Q: The target is a nucleotidyl transferase domain-containing protein from a marine sediment metagenome.

Target sequence: MAGEYEITDAIQKLLKMGKQVKSHILQGWWLDTGRKEGLLKANQVVLDDFLKTDVKGNVDSKSHIVGRVEIRQGTEVINSTIRGPVSIAEDCRIKNSVIGPFASIGTGTVIEDSSVENSVILEKCRLCRIEHLADSVIGRSAEVLKQKHNSNVVSLFIGDDARIEL

Starting minibinder: GRVYEVERGGTRFVVYDESPENNLFAEEIDEVLDVMAEALPHVKEMFVFVRRYEEDGRPKATVFILFQDSSGQAHLLEVTLSPNQ

This is the structural model for those sequences.
């Protein structure tokens, strides 16, 4: 049998348990079996369809926010452009950077002098002087740094299960 | 946020939990994953995005579950959890 009845069974079971359930068919989407690509697709869908603009952080007058952007308490945005959909968690520092679209930035992360799109950056990361980071999942407490005096050197402090394509 | 993997009933879930502190709704999230694994036994991998927030002063979580069915069609389920369900 075609797979269309599989989702109906799942929905019916969840509804019988009293959960609120909504379902969506994603046209034109292809899921790879790779952990990174799957997470990035989920991030795109959630940010594109379910993010609501809510800016609770401090955004300076030199910064620009365009599109749907969530910025949580304690975050500072300095001389930066945020192009939604973007979610920035608590206590981050974003300086001289371009963020988005489709970026999720975890609590306490510092991004300076960098450009980031279509990426999930977990908590307490540091990105510095990265001209363009894209299609990336950056694990907790990772550091991705480029030295000011040597623009061709990238320094990394990354965790287990990393896959890097430069 | 945190990214982790968990297996339930032969299904691998790759989970991004936006704010996993205090384990609010942790048991309810586990129940949702168990139902998905049981109802969709041919789907071997699902991607889960958990968002926790407040609505009208009440804590809530929404579990987004992304997967392909056996025909290759991609789906997103949105399951909302509230206190006293």

A: Every structure and binding effect here is a computer prediction, not a measurement.

Q: What does Arg52Tyr do? The binder's arginine only grazes target Arg72.

A: The mutant ranks about level with the starting design, which remains the incumbent. Tyrosine also just brushes Arg72, so little changes.

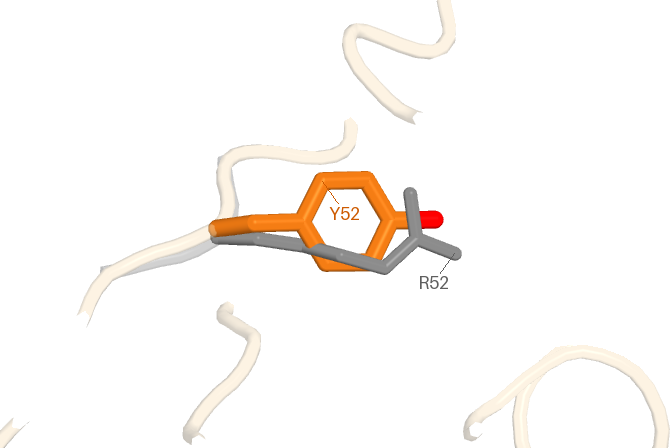
Arg52Tyr, with no target residue near enough to draw; close-ups show old side chains in gray, new ones in orange and target residues in blue. Each close-up shows one of several predicted models, with close polar atoms joined by dashes; the text goes by what most predictions agree on, which may be fewer bonds.

Q: And Glu45Tyr, where the glutamate hardly reaches target Asp32?

A: The predicted effect is neutral, and the change is dropped. Tyrosine only skims target Thr33 and Arg35.

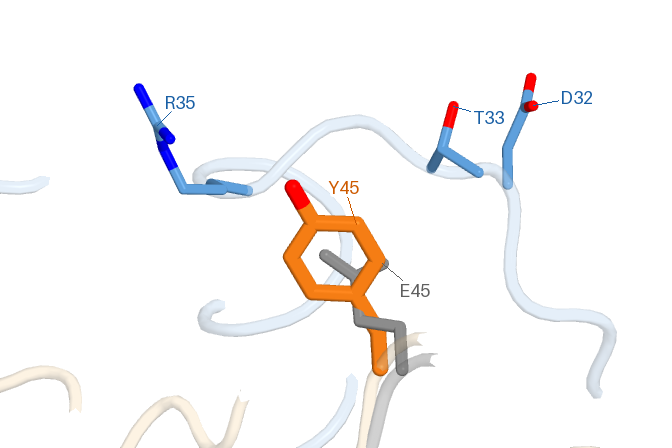
Glu45Tyr beside target Asp32, Thr33 and Arg35.

Q: Binder Glu78 pairs its backbone with target Lys22, lies against Lys22 and Phe50, and hydrogen-bonds to His24. What about Glu78Ala?

A: It ranks lower and is set aside. Alanine retains the backbone pairing and the Phe50 contact but loses the His24 bond. Binder Glu31 also loses its salt bridge to target Lys19, and either loss may contribute.

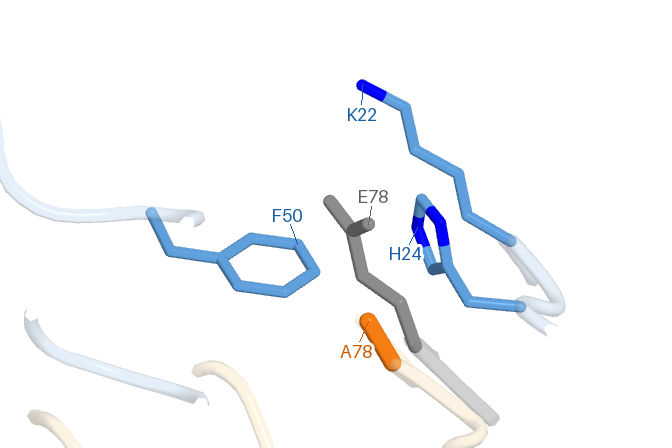
Glu78Ala with target Lys22, His24 and Phe50.

Q: Glu5Ser replaces a glutamate that rests on target Arg35 and forms a salt bridge with it. How does that fare?

A: It is predicted to weaken binding, so Glu5 stays. Serine hydrogen-bonds to Arg35, probably a poor substitute for a longer, oppositely charged partner. The Glu31 salt bridge disappears here too.

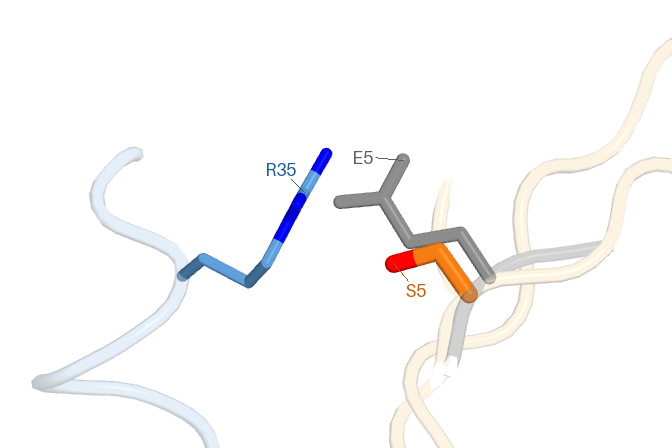
Glu5Ser next to target Arg35.

Q: Binder Phe49 sits against target Ala42, Asn43 and Val46. What happens with Phe49Arg?

A: This mutant is expected to be a stronger binder and becomes the incumbent. Arginine still touches Val46 and adds hydrogen bonds to target Asn43 and Ser104. The patch is partly polar, which likely suits a greasy stem with a hydrogen-bonding tip.

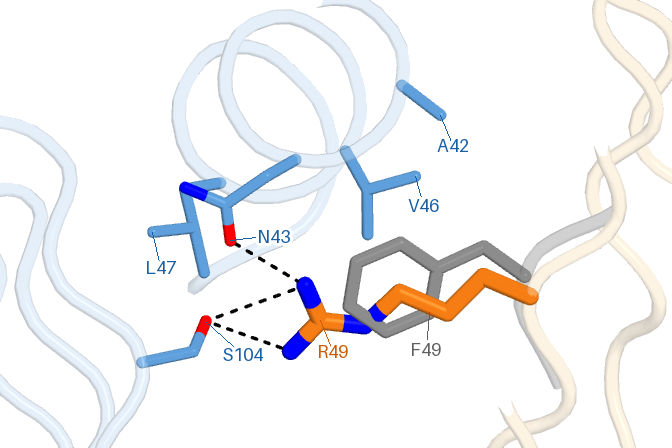
Phe49Arg among target Ala42, Asn43, Val46 and Ser104.

Q: Next is Arg49Tyr/Arg51Glu/Gln68Phe/Gln73Ile. Arg49 has the contacts just described, and Arg51 forms a salt bridge with target Glu70, near Arg72. Gln68 grazes target Trp30, while Gln73 touches Ile25 and bonds to the Leu26 backbone.

A: It ranks far lower and is discarded. No reliable bound arrangement emerges, so the new contacts are unknown. Putting a negative charge by Glu70 could hurt, but no single change can be blamed.

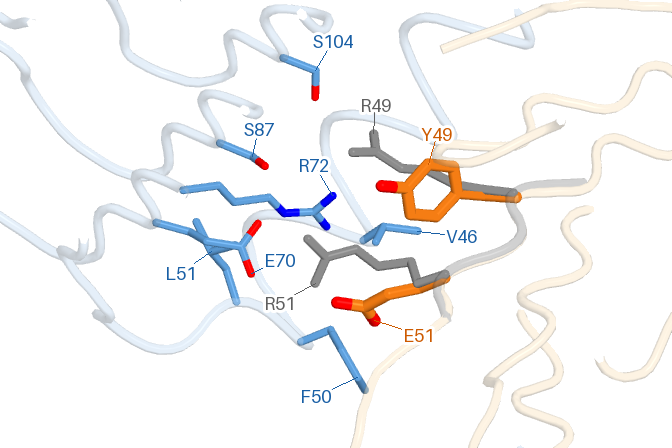
Arg49Tyr and Arg51Glu laid onto the incumbent's pose, near target Val46, Glu70, Arg72 and Ser104.

Q: What of Val15Ile, at a binder position with no steady target contact?

A: The ranking hardly moves, and valine stays. Isoleucine makes no lasting contact either.

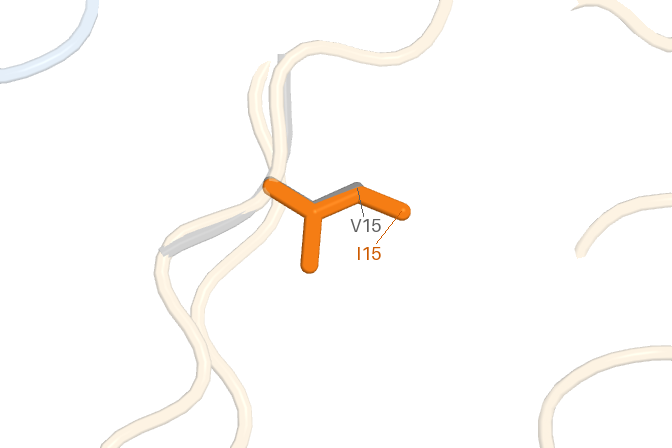
Val15Ile, with no target residue near enough to draw.

Q: How about Glu18Gln/Phe47Tyr/Leu76Glu/Glu78Trp? Glu18 forms a salt bridge with target Arg72, and Phe47 lies on Arg35 and Gly38. Leu76 contacts target His24, Leu26 and Val45, and Glu78 contacts Lys22 and His24.

A: The predicted effect is strongly negative, so the incumbent stands. Gln18 trades the salt bridge for a hydrogen bond to target Ser87, and Glu76 loses Val45. Tyr47 gains target Leu31 and Trp78 gains Phe50. The lost charge pair and a carboxylate in a hydrophobic spot are plausible causes, though neither is isolated.

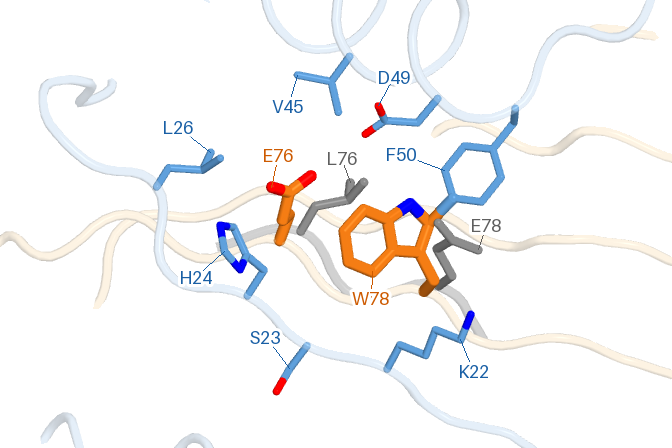
Glu78Trp and Leu76Glu with target Lys22, His24, Leu26, Val45 and Phe50.

Q: And Glu18Trp/Glu45Lys/Phe47Lys/Asp69Val? Glu18 and Phe47 have those same partners, Glu45 skims target Thr33, and Asp69 rests on target Gly3.

A: It is expected to be a much weaker binder and is dropped. The complex cannot be modelled with confidence. Losing the Arg72 salt bridge or placing lysines near target Arg35 might be responsible.

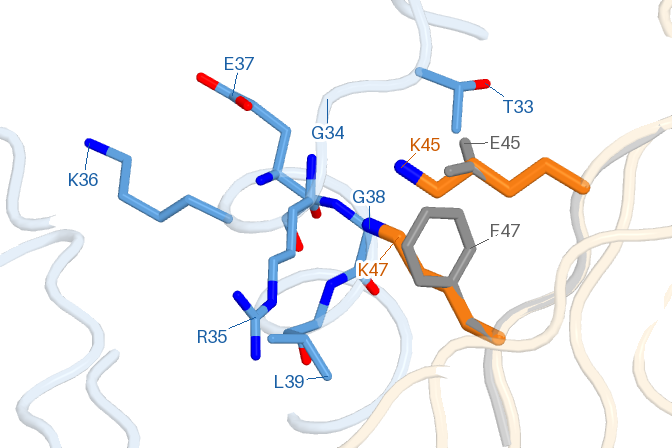
Phe47Lys and Glu45Lys laid onto the incumbent's pose, near target Thr33, Arg35 and Gly38.

Q: Binder Leu77 touches target Ser23. What does Leu77Tyr do?

A: It ranks lower, so leucine stays. Tyrosine keeps Ser23, reaches target Ala10, Ile11 and Leu14, and bonds to the Ile7 backbone, while binder Glu31 loses its salt bridge. The added contacts don't explain the drop, though the ring may crowd the site.

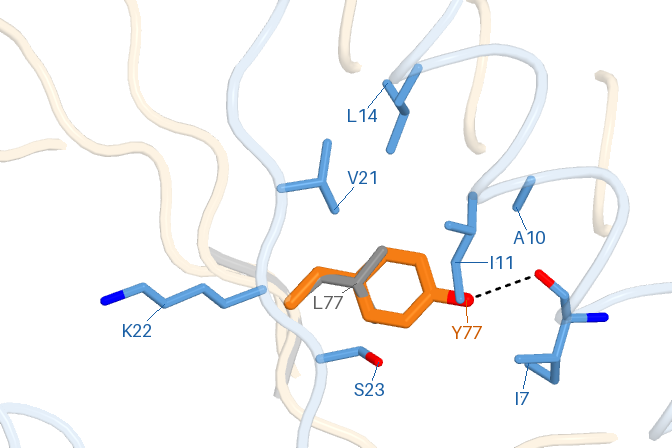
Leu77Tyr among target Ile7, Ala10, Ile11, Leu14 and Ser23.

Q: What about Glu78Ala now, with Arg49 in place? Glu78 lies against target Lys22 and His24 and hydrogen-bonds to His24.

A: This time it is predicted to strengthen binding, and the mutant becomes the incumbent. Alanine keeps the backbone pairing and touches target Phe50, while binder Phe47 and Leu66 gain contact with target Trp30. The reversal suggests a dependence on position 49, but the contacts offer no clear reason.

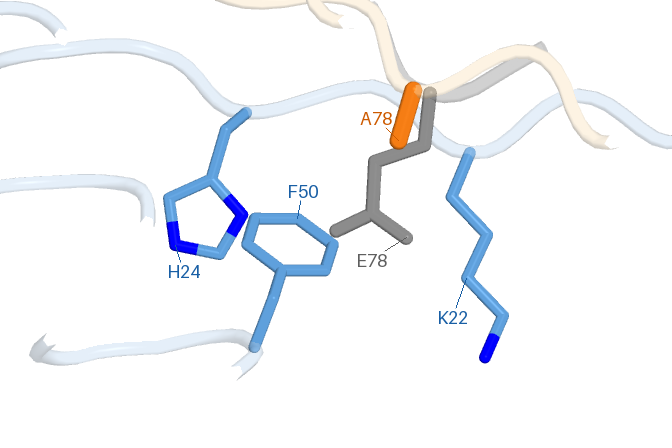
Glu78Ala in the Arg49 design, with target Lys22, His24 and Phe50.

Q: Binder Arg2 lies against target Arg140, two like charges together. And Arg2Gln?

A: The predicted effect is negligible, and Arg2 remains. Glutamine keeps the contact without the charge, so the repulsion apparently costs little.

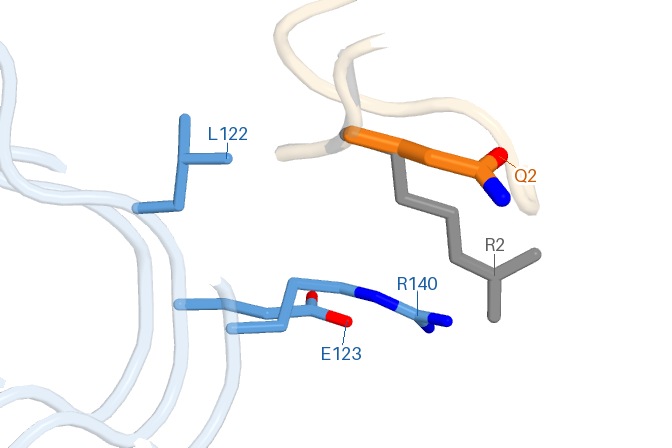
Arg2Gln near target Leu122, Glu123 and Arg140.

Q: Take Glu45Gln/Leu66Met/His75Arg/Thr80Glu. Glu45 now has no steady partner, Leu66 touches target Trp30, Lys41 and Ala42, His75 touches Ile7, and Thr80 pairs with the Gln20 backbone.

A: It ranks higher and takes over as the incumbent. Gln45 bonds to the target's Thr33 backbone, Met66 exchanges Lys41 for Val46, Arg75 adds Ile25, and Glu80 preserves the pairing. Longer, flexible side chains may fit this surface better, but the credit belongs to the set.

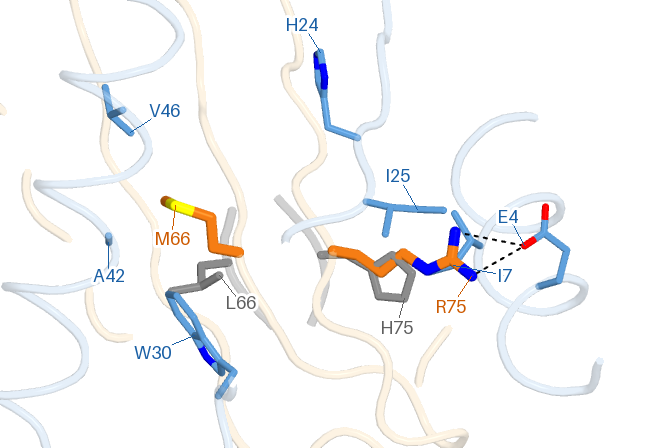
Leu66Met and His75Arg with target Ile7, Ile25, Trp30, Ala42 and Val46.

Q: What about Arg51Lys/Asp69Tyr/Ala74Val/Ala78Arg? Arg51 binds target Glu70 and Ser87, and Asp69 touches Gly3. Ala74 and Ala78 pair with the backbones of target Leu26 and Lys22.

A: Predicted binding is much weaker, and the set is dropped. Lys51 holds Glu70 but loses Ser87, Tyr69 bonds to the Gly3 backbone, and Val74 keeps alanine's contacts. Arg78 touches target Phe50 but brings positive charge beside Lys22. That repulsion and the lost Ser87 bond are possible causes.

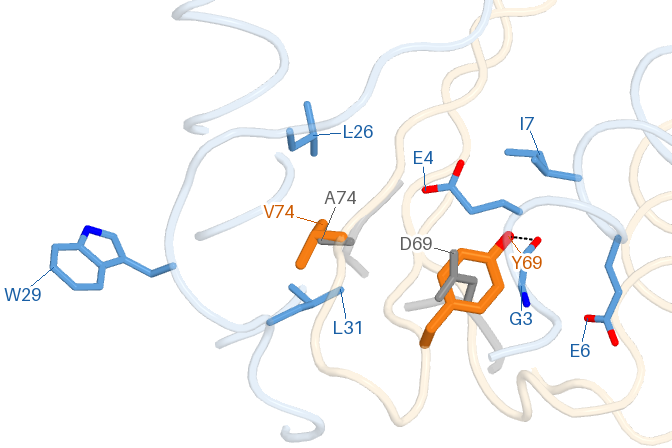
Ala74Val and Asp69Tyr near target Gly3, Glu6, Leu26 and Trp29.

Q: And Gly9Arg, at a binder loop position with no lasting target contact?

A: It ranks about the same and is not kept. Arginine finds no steady partner either.

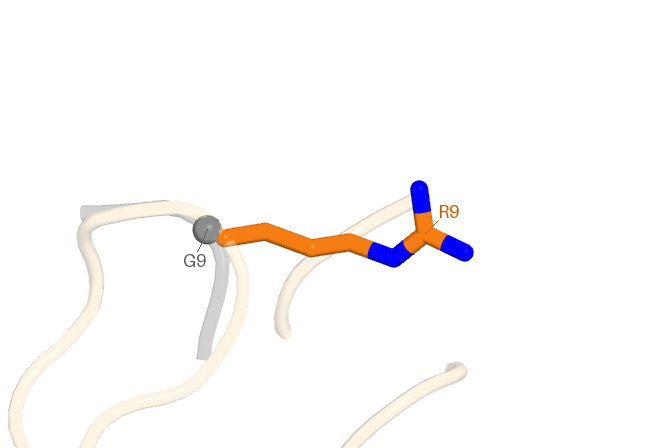
Gly9Arg, with no target residue near enough to draw.

Q: Consider Glu18Gln/Arg52Asp/Ala74Trp/Leu77Val. Glu18 and the Arg52 backbone both bind target Arg72, Ala74 rests on Leu26, and Leu77 on Ile11 and Ser23.

A: The mutant ranks far below the incumbent and is discarded. Asp52 gains a salt bridge to Arg72 and Trp74 reaches target Trp30, but Gln18 and Val77 only graze the target. Those losses may outweigh the gains, though the changes cannot be separated.

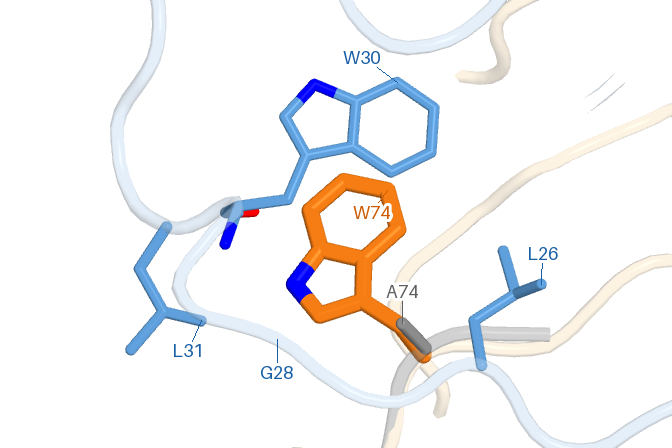
Ala74Trp with target Leu26, Gly28, Trp30 and Leu31.

Q: Binder Glu28 just brushes target Lys19. What does Glu28Gln do?

A: Predicted binding is essentially unchanged, so Glu28 stays. Glutamine hydrogen-bonds to Lys19, evidently to little benefit.

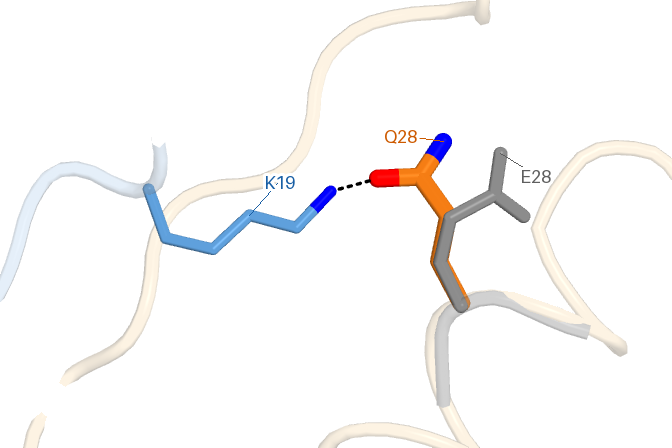
Glu28Gln beside target Lys19.

Q: And Glu18Tyr, replacing the salt-bridge partner of target Arg72?

A: The predicted effect is strongly negative, and the incumbent stands. Tyrosine makes only glancing contacts, including with target Glu70, Arg72 and Ser87. This lone change suggests the charge pair matters, consistent with the large drop in every mutant lacking Glu18.

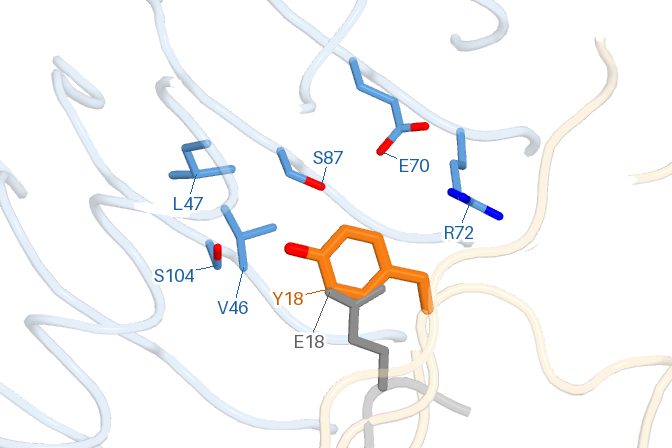
Glu18Tyr near target Glu70, Arg72 and Ser87.

Q: Which design is best overall?

A: The one carrying Glu45Gln/Phe49Arg/Leu66Met/His75Arg/Glu78Ala/Thr80Glu. It ranks far higher than the start, with a confidently predicted interface.

Final sequence: GRVYEVERGGTRFVVYDESPENNLFAEEIDEVLDVMAEALPHVKQMFVRVRRYEEDGRPKATVFIMFQDSSGQARLLAVELSPNQ

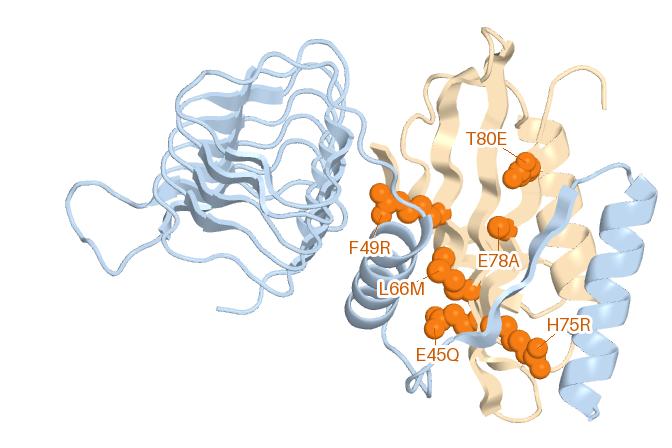
The final complex, with the target pale blue, the binder pale orange and side chains that differ from the start as orange spheres.

Q: What does this target want from a binder?

A: The predictions favor a binder strand, residues 74 to 80, pairing its backbone with target Leu26, His24, Lys22 and Gln20. Hydrophobic side chains pack around it: binder Phe64, Met66 and Leu76 cover target Trp30, Val46 and Phe50, Phe47 lies on Gly38, and Val32 and Val35 meet Leu14.

The clearest preferences are polar: glutamate at binder 18 for target Arg72, glutamate at 5 for Arg35, and arginine at 49 for Asn43 and Ser104. Leucine is favored over tyrosine at 77, and alanine over glutamate at 78 only with Arg49 present.

The predictions argue against giving up either of those salt bridges. More tentatively, since the evidence comes from combined changes, they disfavor replacing binder Arg51, charging position 76, or adding positive charge beside target Lys22 or Arg35. Single changes at loosely engaged binder positions, such as 9, 15, 28 and 52, make little predicted difference.